Biochemist: The target is an HMA domain-containing protein from Rosaceae: MMQKIVIEVQMRSRKHRAKAMKIAAVADGVNSVAFNEEKKDQMVIIGDGVDAASLALCLRKKVGHANLVKVEEVVEDT

The starting design is an 85-residue minibinder: MSEVVKSEFDVYVDILKKKIRVRIRAINEDGEEMKLTINLDANKNKLEIEAEVPKDFEEFEEGLEEGLKFIEEIIKLSKWEVELQ

Predicted structure:
């Protein structure tokens, strides 16, 4: 089942933003990652079978304060 | 010697299609803006760089180096087979 995950992460520099993106992009089940254009420190992750809580914890540990904002299922139409 | 007063680092990574887009924008104290876009398509071994850079914009070389390094790291971590440079 495809998921949309939004994580708010404190990213004080370009290096922190790059590190956050690297961590999210290589997490199990992640299909794509982007920064939210309108909300300052939000990352938007699309994936399948992603452990959102573990991802948020990893970001908190390695980047900065991180909160899981939203997890919702995305239904794909063929 | 103008200093950068605002910068943006925007990244999109598509693991399924093996594509990365890095966009860097920086504005110096004189109001001059650098726009740098790096697009990687790993399936096509294609790396494209698009830049709109005022003359003597000091951050350009650093921005380009950072963008390319990020892409290289994603390629390594994702184990994509692509030849860069």
């Amino acid at each position: 089942m495809m998921q949309k995950i939004v994580i708010e992460v404190q990213m004080r520099s370009r290096k922190h933003r790059a590190k956050a993106m690297k961590i999210a992009a290589v997490a199990d089940g992640v299909n794509s990652v982007a920064f939210n254009e309108e909300k300052k420190d939000q990352m938007v992750i699309i994936g399948d079978g992603v452990d959102a809580a573990s991802l948020a914890l990893c970001l908190r540990k390695k980047v900065g304060h991180a909160n899981l904002v939203k997890v919702e299922e995305v239904v794909e139409d063929t | 010697m103008s200093e950068v007063v605002k910068s943006e680092f925007d990244v999109y990574v598509d693991i399924l299609k093996k594509k990365i887009r890095v966009r860097i924008r920086a504005i110096n104290e004189d109001g001059e803006e650098m726009k740098l876009t790096i697009n990687l398509d790993a399936n096509k071994n294609k790396l494209e760089i698009e830049a709109e850079v005022p003359k003597d914009f000091e951050e350009f070389e650093e921005g380009l180096e950072e963008g390319l390094k990020f892409i290289e790291e994603i390629i390594k971590l994702s184990k994509w087979e692509v030849e860069l440079q």

How does it sit?

Structural biologist: Every structure and outcome here is computed, not measured. The binder's first strand and the following loop make backbone hydrogen bonds with target V33 and N31. Its first helix lies against the target helix bearing R14, A18, M21, K22 and V26.

Biochemist: Binder E59, in that first helix, forms a salt bridge with target R14. What is expected of E59Q?

Structural biologist: Binding is likely impaired relative to the parent, our best design so far. The mutant cannot be placed reliably, but the neutral amide presumably gives up a useful attraction to arginine.

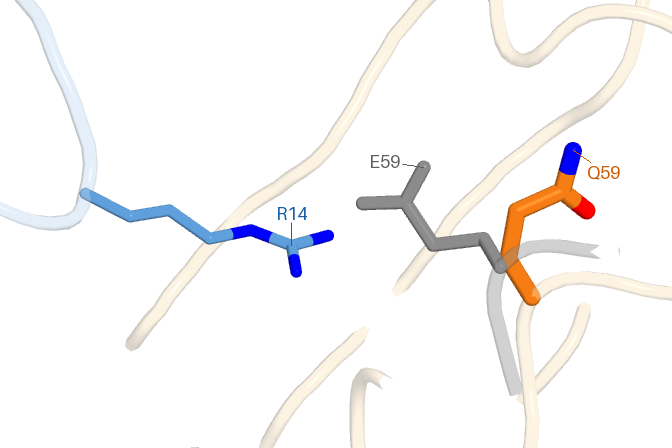
E59Q beside target R14, with the old side chain gray, the new one orange and target residues blue. These views use one predicted model apiece and draw its polar contacts as dashes; a bond that most other predictions lack is treated as absent in the text.

Biochemist: Can I order E59F, at the same salt bridge, without losing binding?

Structural biologist: No, predicted binding drops. Its contacts are uncertain, though an aromatic ring seems a poor substitute for the charge.

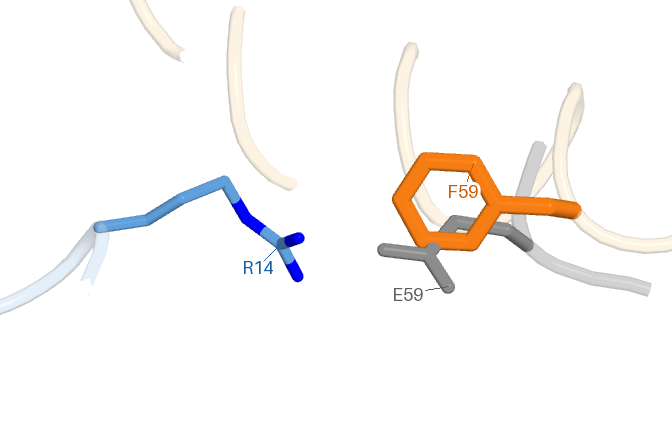
E59F beside target R14.

Biochemist: Binder L16, in the loop, rests against target N31. Would L16F bind better or worse?

Structural biologist: Worse than the parent, by prediction. No dependable arrangement emerges; the rigid ring may fit less well than leucine.

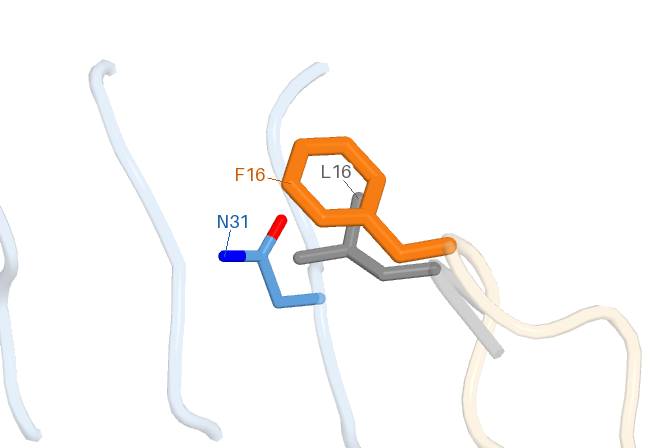
L16F beside target N31.

Biochemist: Is L16Q a favourable swap at that contact?

Structural biologist: No, it is predicted to be unfavourable. Glutamine could in principle hydrogen-bond to asparagine, but the geometry is unresolved. Leucine's nonpolar shape may matter more.

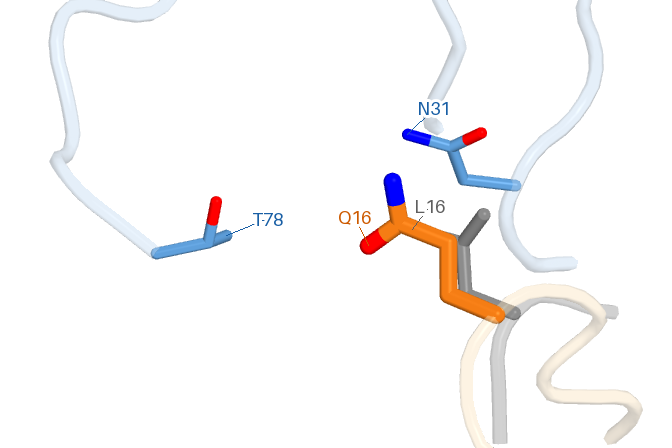
L16Q with target N31 and T78.

Biochemist: Could E59D, shortening the acid that pairs with target R14, cost some grip?

Structural biologist: No, the modelled grip tightens, and this becomes the parent. Aspartate keeps the salt bridge, and binder Y12 gains contact with target A34. Perhaps the shorter chain supplies the charge with less flexibility to lose on binding.

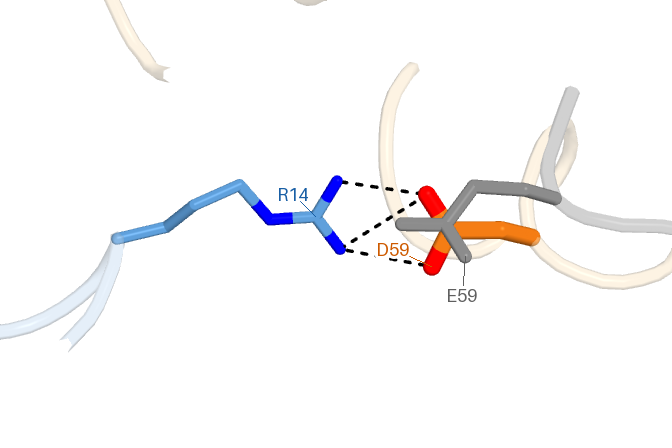
E59D beside target R14.

Biochemist: E66, in the binder helix, also pairs with target R14. Would E66M help or hurt?

Structural biologist: It is predicted to hurt badly. The binder's placement becomes uncertain, plausibly because R14 favors having both acids nearby and methionine is uncharged.

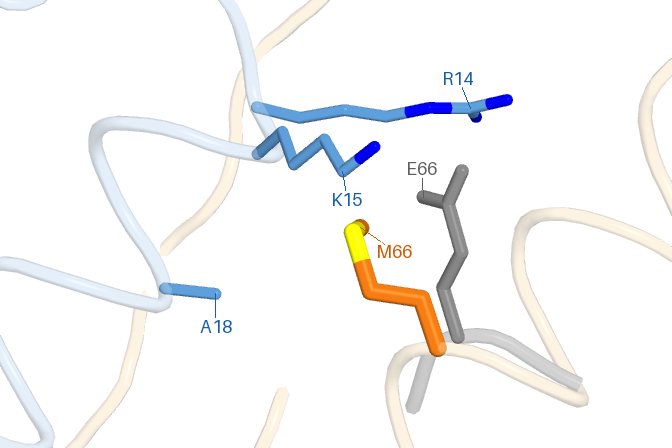
E66M with target R14, K15 and A18.

Biochemist: Binder G63, between those acids, only grazes target R14. What should I expect from G63A?

Structural biologist: Binding is likely comparable, so the parent keeps glycine. Alanine also just brushes R14, and binder S7 gains a hydrogen bond to that arginine without evident benefit.

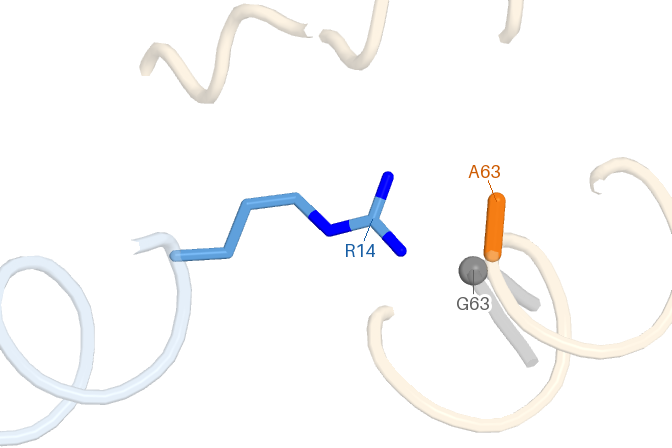
G63A beside target R14.

Biochemist: Farther along the helix, binder L77 lies against target K22 and V26. Is L77K safe to order?

Structural biologist: No, expected binding falls sharply. There is no trustworthy placement, but lysine probably sacrifices nonpolar packing while bringing a positive charge near K22.

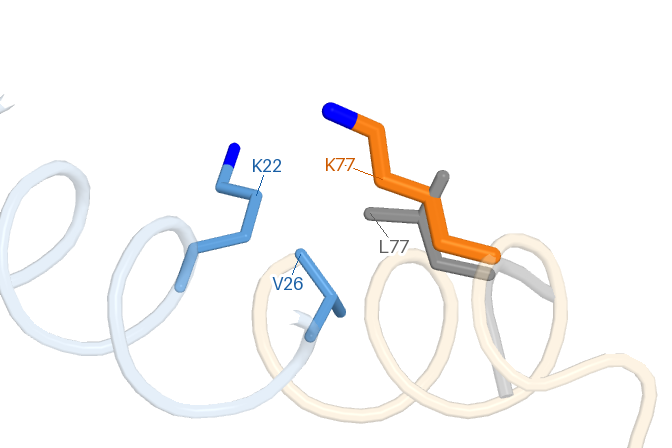
L77K with target K22 and V26.

Biochemist: Binder I15, in the loop, touches target A25 and N31 and shares a backbone hydrogen bond with N31. Is I15K better or worse?

Structural biologist: Worse in the prediction. Lysine keeps those contacts and adds hydrogen bonds to the target backbone at A25, A27 and V30, so contacts alone don't explain it. Stripping water from its charge may cost more than those bonds repay.

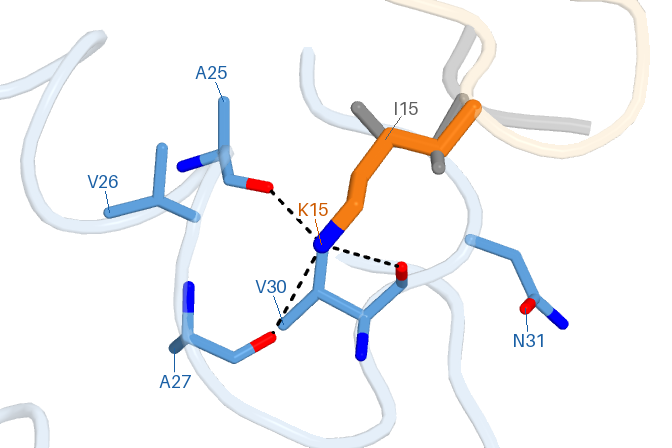
I15K with target A25, V26, A27, V30 and N31.

Biochemist: Back at the binder leucine touching target N31, is L16P favourable?

Structural biologist: No, it is computed to be strongly unfavourable, and its contacts cannot be assigned. Proline restricts the backbone and lacks an amide hydrogen, so it may distort the loop that pairs with N31.

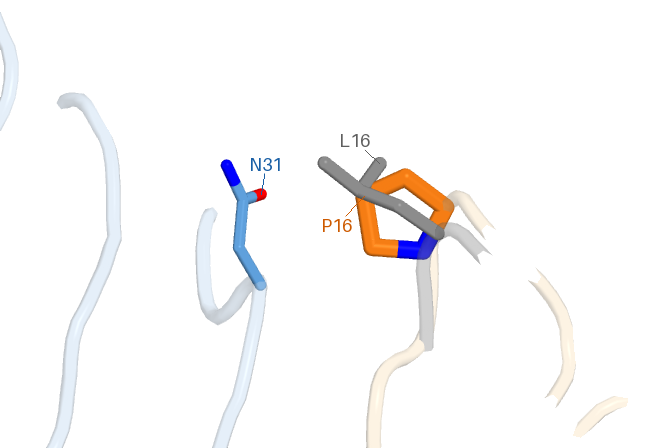
L16P beside target N31.

Biochemist: V13, in the binder's first strand, contacts target M21 and A25 and pairs with the backbone of V33. Could V13I loosen the hold?

Structural biologist: No, the predicted hold tightens, and V13I joins E59D in the parent. Isoleucine keeps the backbone pairing and M21 contact, and leans on V33 instead of A25, while binder Y12 loses contact with target S32. The extra carbon may fill this nonpolar space better.

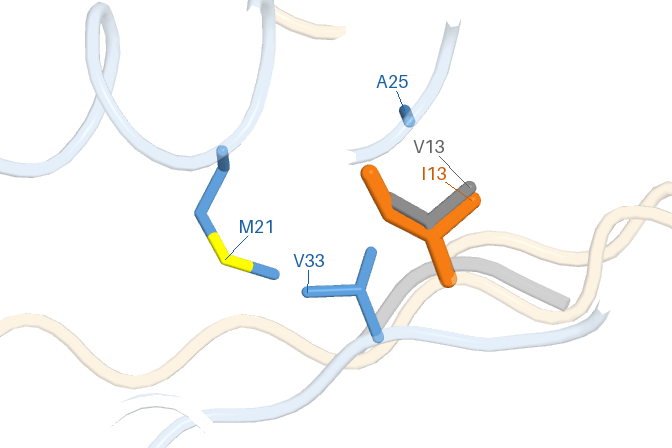
V13I with target M21, A25 and V33.

Biochemist: Binder E73, in the helix, lies along target K22 and forms a salt bridge with it. Does E73D help or hurt?

Structural biologist: It is expected to help, and is carried forward. Both interactions persist, so the contacts offer no clear explanation. As at position 59, a shorter acid may be easier to hold in place.

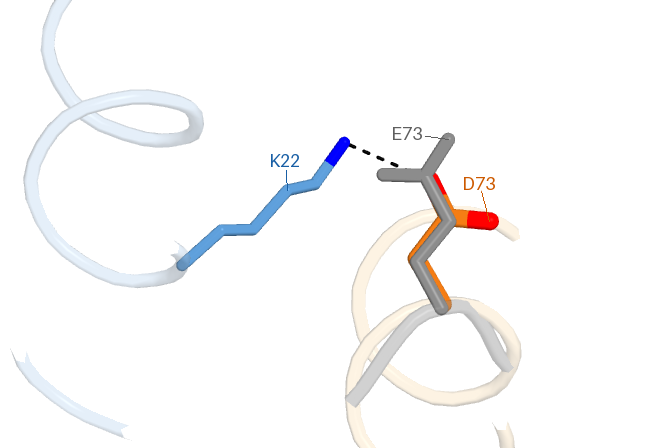
E73D beside target K22.

Biochemist: Binder E8, in the first strand, makes a salt bridge with target K40. What is the forecast for E8R?

Structural biologist: Binding is likely impaired relative to the parent. Arginine touches K40, but puts like charges together, probably turning attraction into repulsion.

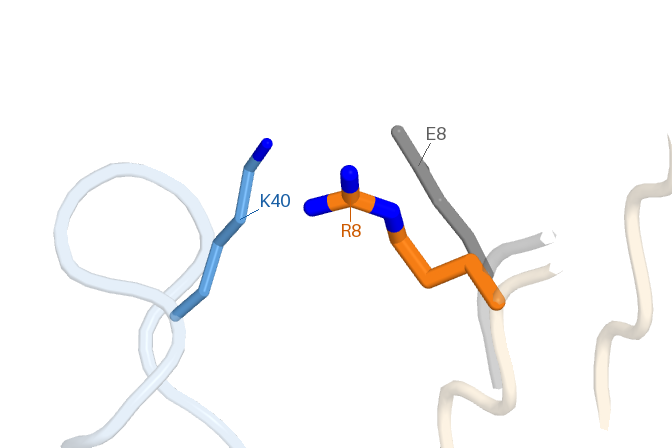
E8R beside target K40.

Biochemist: On the same strand, binder V11 touches target M21 and F35, with a backbone hydrogen bond to F35. Can I order V11A without worrying?

Structural biologist: Yes, predicted binding improves, making this the parent. Alanine retains only the M21 contact, but binder F9 now reaches target F35, and binder S7 and second-strand I24 meet target R14. A smaller side chain may let the surrounding residues settle closer.

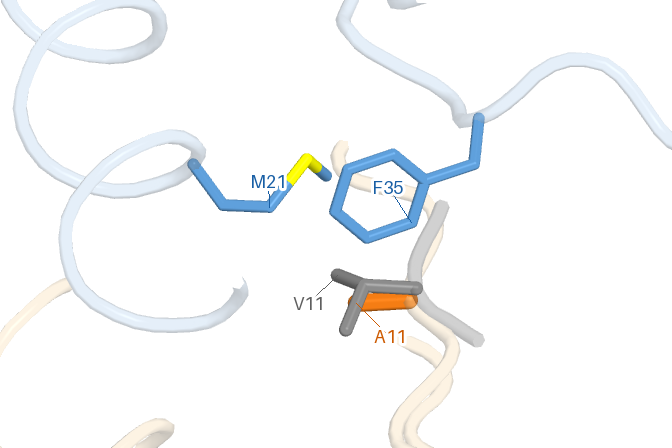
V11A with target M21 and F35.

Biochemist: In this parent, neighbouring Y12 lies over target S32 and A34. Would Y12F bind better or worse?

Structural biologist: Neither; predicted binding is about the same, and tyrosine stays. Phenylalanine keeps both contacts, suggesting that the hydroxyl adds little.

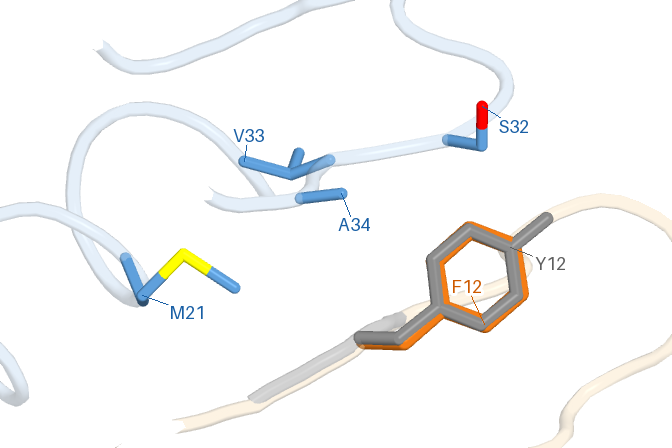
Y12F with target M21, S32, V33 and A34.

Biochemist: Binder D10, also in the first strand, hardly reaches target F35. Is D10Y favourable?

Structural biologist: No, the prediction is unfavourable. Tyrosine meets target E37 and hydrogen-bonds to K40. Binder A11 gains packing and a backbone hydrogen bond with F35, while binder S7 loses target R14. That shift might outweigh the gains, but the contacts don't settle it.

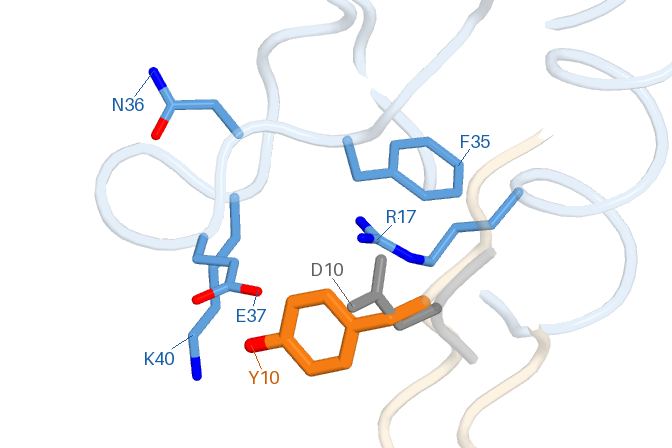
D10Y with target R17, F35, N36, E37 and K40.

Biochemist: Which design is best overall?

Structural biologist: The V11A/V13I/E59D/E73D mutant, predicted to bind far better than the start, with a confidently modelled interface: MSEVVKSEFDAYIDILKKKIRVRIRAINEDGEEMKLTINLDANKNKLEIEAEVPKDFEDFEEGLEEGLKFIEDIIKLSKWEVELQ

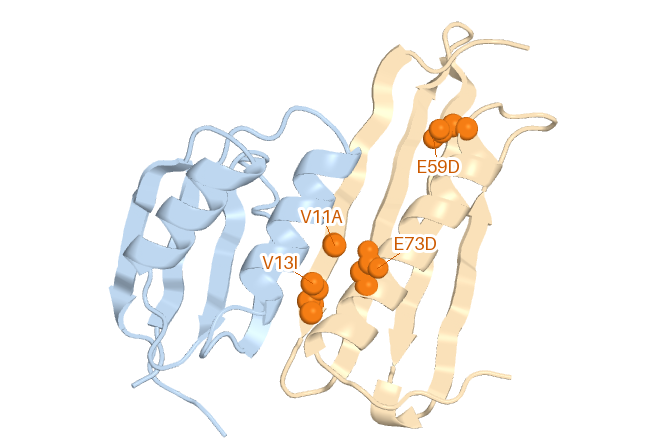
The final complex, with the target pale blue, the binder pale orange and the side chains changed from the start as orange spheres.

Biochemist: What does this target want from a binder?

Structural biologist: The predictions favor acids facing its positive residues: binder D59 and E66 at target R14, D73 at target K22, and E8 at target K40. Aspartate is preferred over glutamate at 59 and 73.

They also favor backbone pairing from binder I13 and I15 to target V33 and N31, and nonpolar packing from binder F9, F70, I74 and L77 along the target helix. Size matters in the binder's strand and loop: alanine suits 11, isoleucine suits 13 and 15, leucine suits 16, and either tyrosine or phenylalanine serves at 12.

They argue against removing or reversing those negative charges, putting lysine at 15 or 77, placing tyrosine at 10, or replacing L16 with phenylalanine, glutamine or especially proline. Extra contacts alone do not ensure better predicted binding.